# Designing a minibinder for a Burkholderiaceae DUF3304 protein

The target is a DUF3304 domain-containing protein from Burkholderiaceae.

Target sequence: MGGQTRNLPRPSPMIHAKNDFHRTAAWIAFILECCQFPNRGALAAQFENAGIVDVCECGCNSFGLSMATPELAPGIVTSGHGYGLVFEADFRSRVEDGKTGSLEILLFANDSGHLSYVEIDYCGNAFPVPEQMDLDSMPYHVFESSRLIRT

Starting binder sequence: MTKKELGEKLFQIFKEATKKLGEEIKNLPSEEKIERIQKFYKALRAIRIFHLDLKEYRKVRHRLQKEMRKLR

Predicted complex (target, then binder):
Amino acid sequence: MGGQTRNLPRPSPMIHAKNDFHRTAAWIAFILECCQFPNRGALAAQFENAGIVDVCECGCNSFGLSMATPELAPGIVTSGHGYGLVFEADFRSRVEDGKTGSLEILLFANDSGHLSYVEIDYCGNAFPVPEQMDLDSMPYHVFESSRLIRT
Amino acid sequence: MTKKELGEKLFQIFKEATKKLGEEIKNLPSEEKIERIQKFYKALRAIRIFHLDLKEYRKVRHRLQKEMRKLR
């Protein structure tokens, strides 16, 4: 069912204060369902055909991707333009004491045009990502590189 | 100058500035430290649309994070 607000699933090992692969899988599901990436099938193929690498230990949950079979997943942007940010979706988050924070999802592609890094930025990276977040279902801001392959 | 060359130059200038951040703010009141670090985060957000070296970008991001979390 589309259109409903989603909280992230509870992470299994809250006590670690580090990313884990279960939480990374939850982030991938959130990104595919909620970020409004123009070609969702191409993005899903990136995640399906990549290994997760360089999971950040600082509590931000950011992670890299290494494409094992690039021939099975077309690029999400045109190749030959170097590494860079190609997509961003920003969500309002309710934080403690009634304050409004943000959750920013940033997607970076490598020179071959494949997804290579997912940055997760909660409240300007001021806190580790909490166990639960209350997010709007729609981003309030989206950036799309002109390089994105739309079909 | 290409967009890639511009981005690389801007990022190197920013990277060097962040190495000096801890020393530049060490004697400031906490409120001013927070403001200075937030300005660096704003600048980092502005330059991430350029073509960047991922490992260097993540190092710089973590450097800013370390400074901010000392104050929280």

Every structure and binding outcome described here is a computational prediction, not a measurement.

## Helix 3 and the turn leading into it

Problem: After Gln65→Ile in helix 3, is the binder predicted to attach better than the parent (the best design so far, here the starting one)?

Solution: Yes, it is predicted to attach better, and this variant becomes the parent. Both side chains rest against target Cys58 and Asn125, so a nonpolar group may simply suit this spot better. Elsewhere, binder Arg45 trades a salt bridge with target Glu88 for one with Asp121.

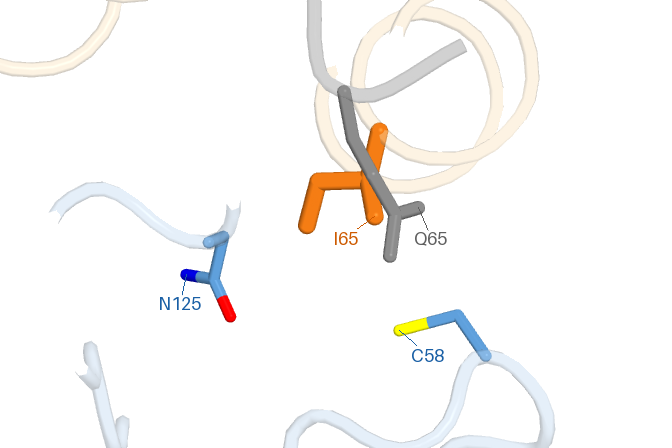
Gln65→Ile, with the old side chain in gray, the new one in orange, and target Cys58 and Asn125 in blue. Here and below, any dashes link polar atoms that lie close in one sampled model; only those that persist from model to model count as bonds in the text.

Problem: Would the His51→Ile variant, altered at the end of helix 2, bind better or worse than the parent?

Solution: Better, by prediction, and the change is carried forward. Histidine hydrogen-bonds to the backbone of target His81 and Tyr83, whereas isoleucine only grazes Gly84. That does not explain the gain, which may be indirect: binder Leu52 and Leu54 now meet target Tyr83 and Phe108, respectively.

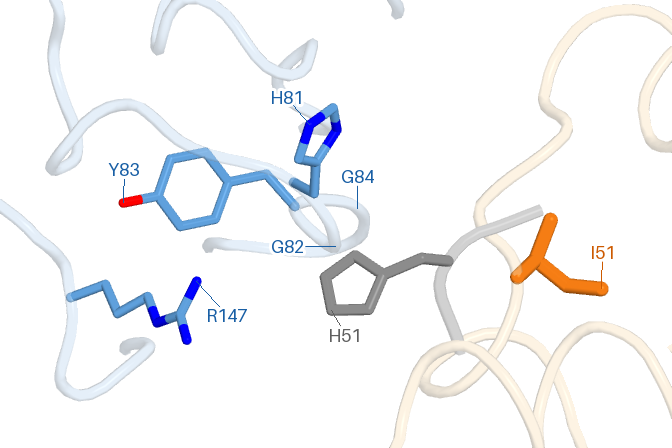
His51→Ile beside target His81, Gly82, Tyr83 and Gly84.

Problem: Does Arg58→Lys in helix 3 weaken or strengthen the binder's association with the target?

Solution: It weakens the predicted association, so the parent stays. Lysine still lies against target Tyr117 but loses arginine's salt bridge to target Asp54 and hydrogen bond to that residue's backbone. Positive charge alone seems insufficient without arginine's longer reach and broader hydrogen-bonding tip.

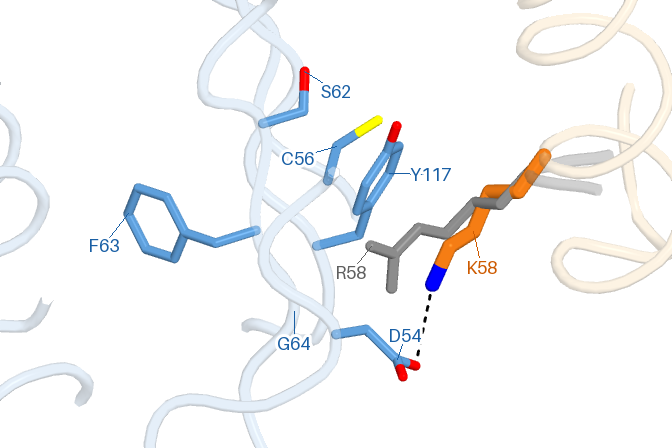
Arg58→Lys near target Asp54, Cys56 and Tyr117.

Problem: With Leu52→Ser in the loop between helices 2 and 3, does the binder become less sticky toward the target?

Solution: Yes, it is predicted to be less sticky, and leucine is kept. Leucine leans on target Tyr83, which serine scarcely reaches. A small polar group probably makes a poorer partner for that aromatic residue.

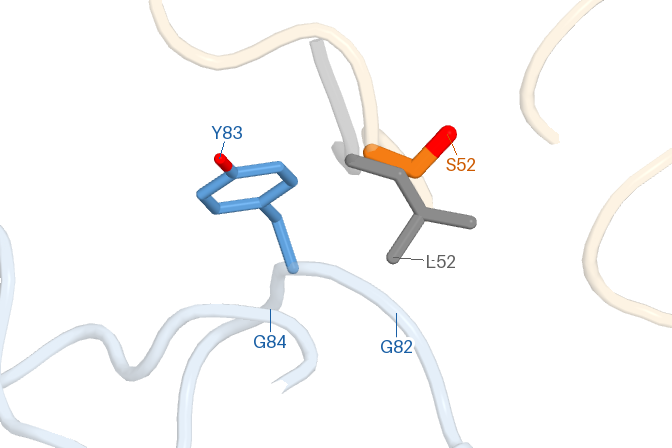
Leu52→Ser beside target Gly82, Tyr83 and Gly84.

Problem: After Arg61→Ile in helix 3, does the binder attach better than before?

Solution: No, it is predicted to attach far less well, and the change is dropped. Arginine forms a salt bridge with target Glu119 and hydrogen-bonds to Ser62 and the Ile120 backbone. Isoleucine makes no lasting contact and the binder shifts, suggesting that this polar network anchors it.

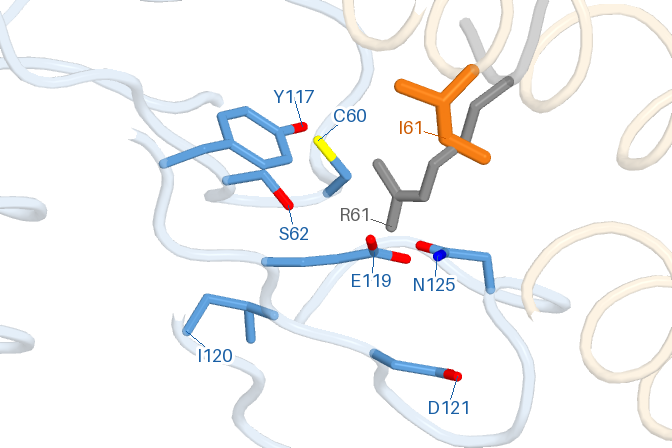
Arg61→Ile with target Ser62, Glu119 and Ile120.

Problem: Would the Leu54→Trp variant, altered at the start of helix 3, bind better or worse than the parent?

Solution: Far worse, according to the prediction, so leucine stays. Leucine sits against target Phe108 and Tyr117, while tryptophan keeps Phe108 but leaves Tyr117 for Tyr83 and Gly84. Its bulk may disturb its neighbours: binder Leu52 loses target Tyr83, and binder Arg58 loses its hydrogen bond to the target's Asp54 backbone.

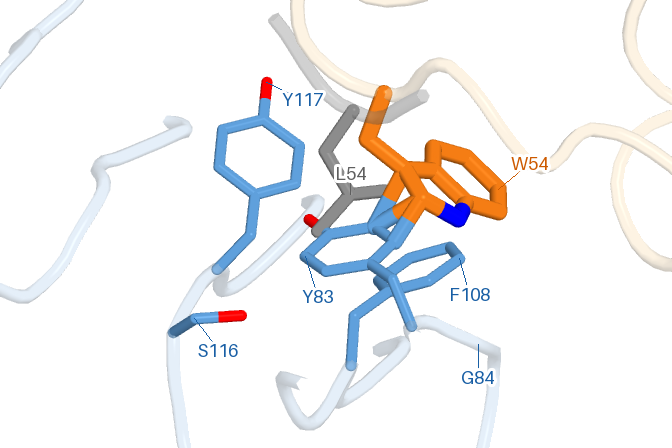
Leu54→Trp among target Tyr83, Gly84, Phe108 and Tyr117.

## The far end of helix 3

Problem: Does Arg69→Met weaken or strengthen the binder's association with the target?

Solution: It weakens the modelled association and is not kept. Arginine hydrogen-bonds to the backbone of target Cys58 and lies along Phe127 and Pro128. Methionine touches all of these, plus Gly59 and Ala126, but the wider contact apparently cannot repay the lost hydrogen bond.

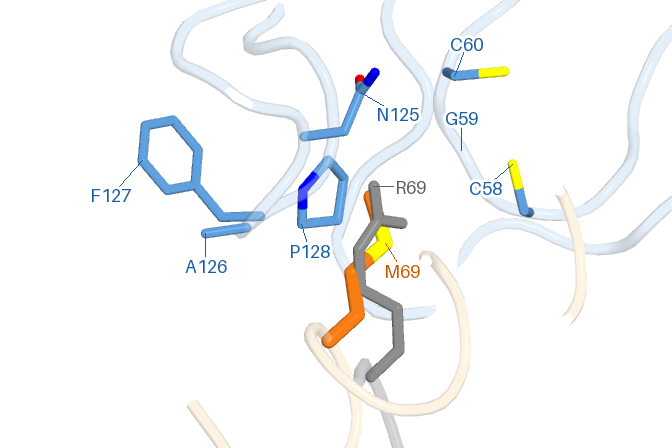
Arg69→Met with target Cys58, Gly59, Ala126, Phe127 and Pro128.

Problem: With Arg69→Leu instead, does the binder become less sticky?

Solution: Yes, it is computed to be less sticky, and the parent stands. Leucine preserves the contacts with target Phe127 and Pro128, but its side chain has no hydrogen-bond donor for the Cys58 backbone.

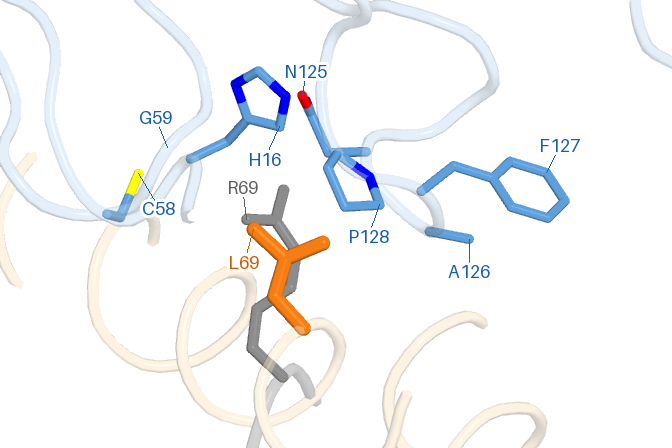
Arg69→Leu near target Cys58, Phe127 and Pro128.

Problem: After Arg69→Val, does the binder attach better than before?

Solution: No, predicted attachment is poorer, so arginine remains. The short valine loses target Phe127 and Pro128 and only brushes Cys58. All three replacements give up the hydrogen bond to the target backbone, making it the likeliest reason arginine is preferred.

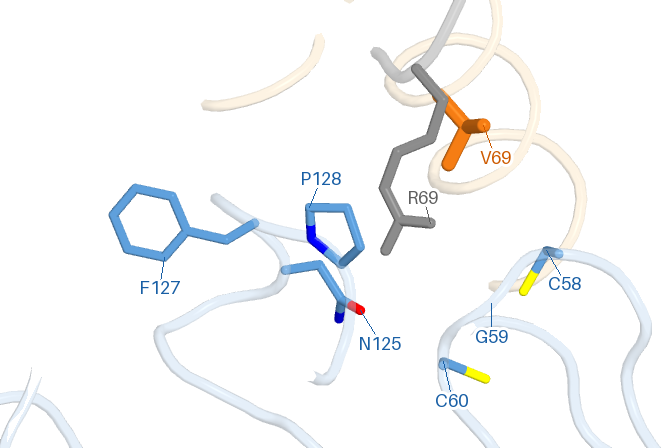
Arg69→Val with target Cys58, Phe127 and Pro128.

## The connecting loop and the centre of the interface

Problem: Would the Asp53→Pro variant, altered in the binder's loop before helix 3, bind better or worse than the parent?

Solution: Far better, by prediction, and it becomes the parent. Direct contact explains little, since aspartate has no stable partner and proline only skims target Tyr83. Proline restricts the backbone, however, and may set the loop in a more favorable shape. The binder repositions: its Ile37 meets target Ala126, and its Gln38 reaches target Gly101 and the Ser102 backbone. Meanwhile, binder Arg48 gives up its salt bridges to target Glu88 and Glu119.

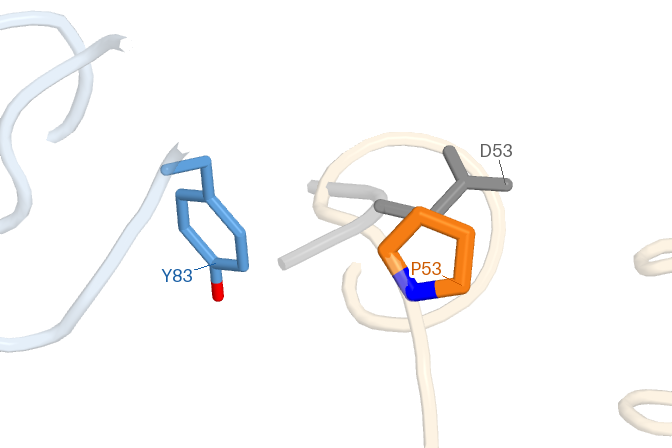
Asp53→Pro beside target Tyr83.

Problem: Does Arg61→Tyr in helix 3 weaken or strengthen the binder's association with the target?

Solution: It greatly weakens the predicted association and is discarded. In this parent, arginine forms salt bridges with target Glu119 and Asp121 and hydrogen-bonds to Ser62, Tyr117 and the Ile120 backbone. Tyrosine makes only glancing contact with target Glu119 and Asn125, and the binder moves. As with isoleucine, an uncharged side chain seems ill suited to this acidic patch.

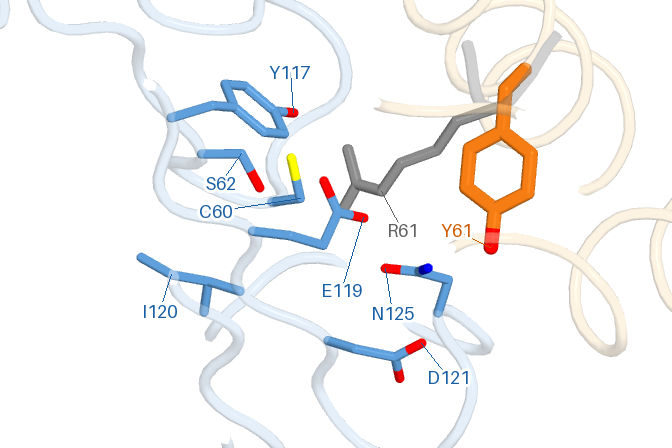
Arg61→Tyr with target Ser62, Tyr117, Glu119, Ile120 and Asp121.

Problem: With Pro53→Trp in the loop, does the binder become less sticky?

Solution: Yes, it is predicted to be much less sticky, so proline stays. Tryptophan finds no lasting contact to replace proline's light touch on target Tyr83, and binder Gln38 loses target Gly101 and Ser102. This trial supports the idea that position 53 acts through loop shape.

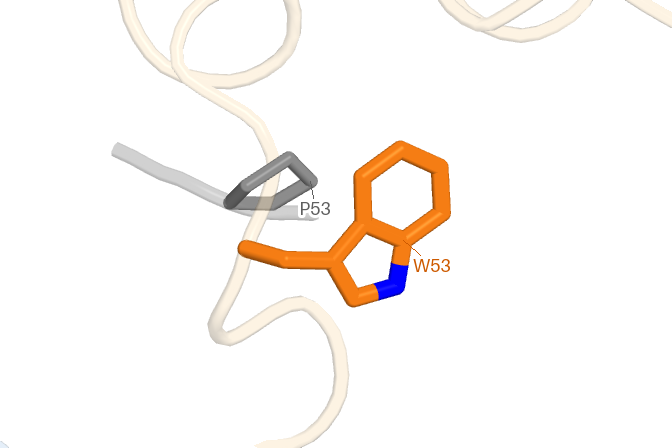
Pro53→Trp, with the old binder laid onto the new pose and no target residue close enough to draw.

Problem: After Tyr41→Leu in helix 2, does the binder attach better than before?

Solution: No, modelled attachment is far poorer, and tyrosine is retained. It hydrogen-bonds to target Asp121 and Asn125 while fitting against them and Gly124. Leucine holds none of these, and the binder shifts. Both ring and hydroxyl may matter, but this trial cannot separate them.

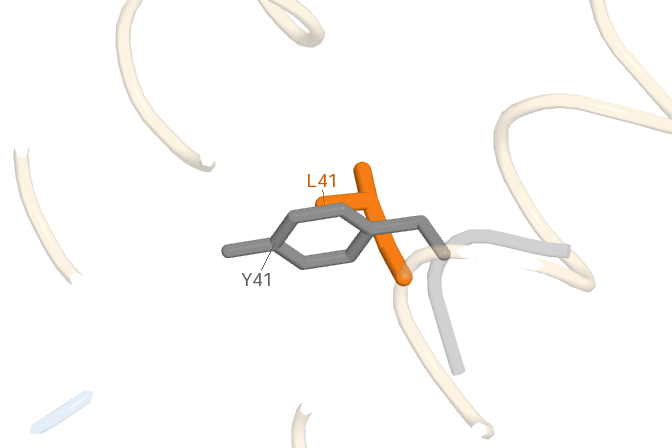
Tyr41→Leu, with the old binder overlaid on the new pose and no target residue near enough to show.

Problem: Would the Ile65→Gln variant, which restores the starting residue in helix 3, bind better or worse than the parent?

Solution: Far worse, in the prediction, so isoleucine stays. Glutamine keeps the contacts with target Cys58 and Asn125 and even adds a hydrogen bond to Asn125. Yet the binder moves, and its Ile37 and Gln38 lose contacts gained with Pro53. Isoleucine may help hold the overall placement in a way the extra bond does not.

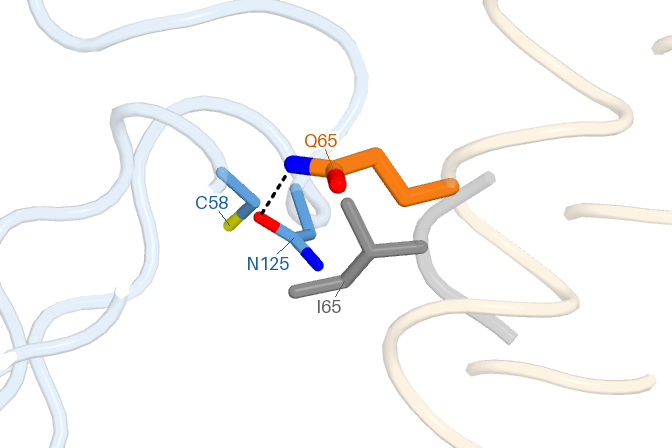
Ile65→Gln beside target Cys58 and Asn125.

## Where helices 2 and 3 meet the target's strands

Problem: Does Glu31→Tyr, early in helix 2, weaken or strengthen the binder's association with the target?

Solution: It does neither, as predicted binding is about the same, and the parent stays. Both side chains rest against target Lys99, which suggests that a negative charge is not essential here.

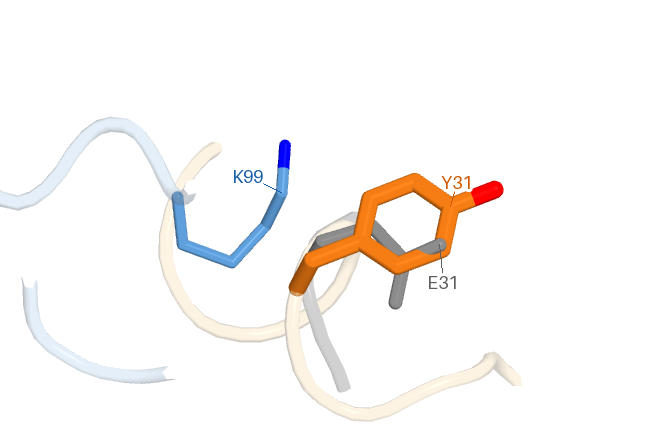
Glu31→Tyr next to target Lys99.

Problem: With Ile37→Val in helix 2, does the binder become less sticky?

Solution: No, it is expected to be about equally sticky, and the change is not adopted. Isoleucine nestles against target Gly124 and Ala126, while the smaller valine only grazes them and Cys123. A snug fit here appears to contribute little by itself.

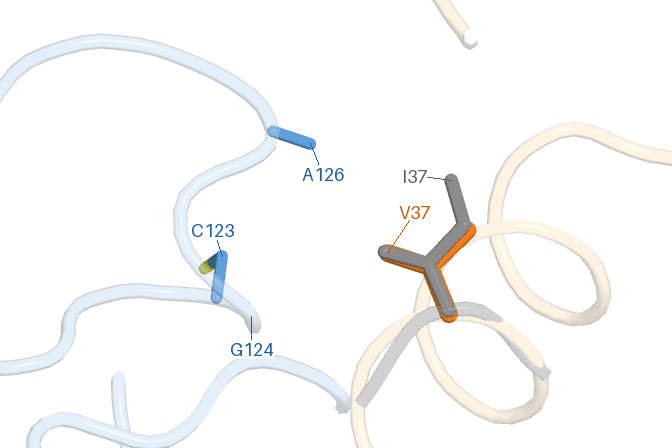
Ile37→Val near target Cys123, Gly124 and Ala126.

Problem: After Tyr57→Thr in helix 3, does the binder attach better than before?

Solution: No, it is predicted to attach far less well, so tyrosine remains. It lies against target Phe108, Tyr117 and Glu119 and hydrogen-bonds to Glu119, matching a site that is both aromatic and acidic. Threonine, probably too short to reach, keeps no stable contact, and the binder changes position.

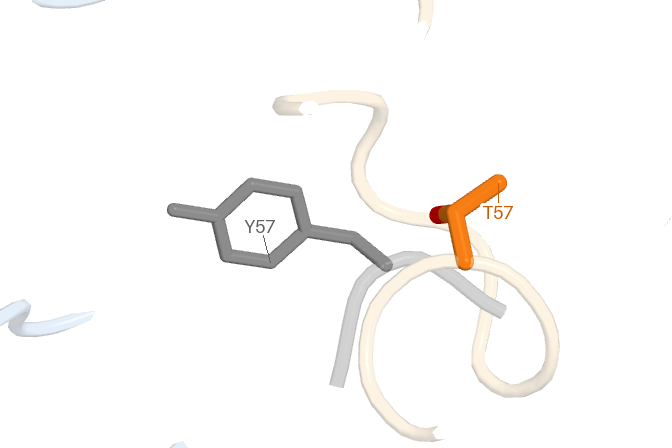
Tyr57→Thr, with the old binder laid onto the new pose and no target residue within drawing range.

Problem: Would the Gln38→Leu variant, altered in helix 2, bind better or worse than the parent?

Solution: Neither; predicted binding is about the same, and the parent is unchanged. Glutamine touches target Gly101, Ser102 and Cys123 and hydrogen-bonds to the Ser102 backbone, while leucine merely rests on Ser102. Glutamine's contacts may therefore be more a sign of the favorable placement than its cause.

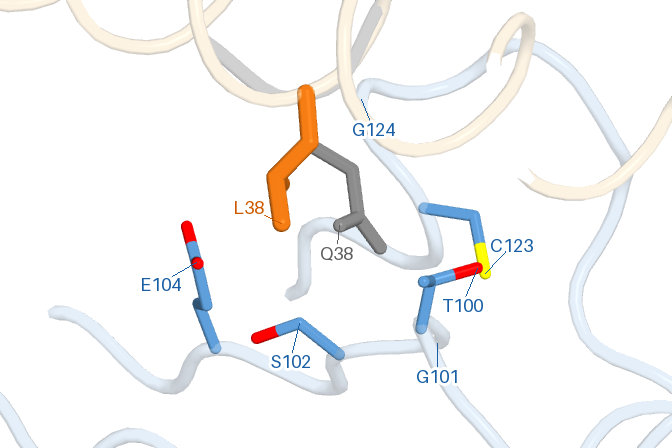
Gln38→Leu with target Gly101, Ser102 and Cys123.

## The whole interface

The best design overall carries Gln65→Ile, His51→Ile and Asp53→Pro, and is predicted to bind far better than the starting design.

Final binder sequence: MTKKELGEKLFQIFKEATKKLGEEIKNLPSEEKIERIQKFYKALRAIRIFILPLKEYRKVRHRLIKEMRKLR

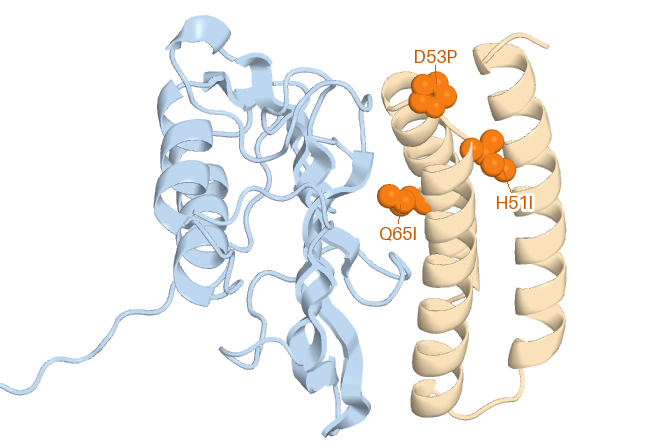
The final complex, with the target in pale blue, the binder in pale orange, and the side chains that differ from the start as orange spheres.

The predictions favor a binder that meets this target's acidic and aromatic surface with arginines and tyrosines. At the centre, binder Arg61 pairs with target Glu119 and Asp121, while binder Tyr41 and Tyr57 combine close packing with hydrogen bonds to the same acidic patch. Arginine is also preferred at binder position 58, facing target Asp54, and at 69, facing the target's Cys58 backbone. Binder Lys42 and Arg45 add modelled salt bridges, though no trial tests them.

Around that core, the predictions favor leucine at binder positions 52 and 54, isoleucine at 51 and 65, and proline at 53. Positions 51 and 53 hardly touch the target and probably help indirectly. Positions 31, 37 and 38 each tolerate the one alternative tried.

The predictions argue against uncharged replacements at binder positions 61 and 69, lysine at 58, smaller side chains at 41 and 57, serine at 52, glutamine at 65, and tryptophan at 53 or 54. They also caution against judging a change by its new contacts alone, since these can come at the cost of a hydrogen bond or of the binder's overall placement.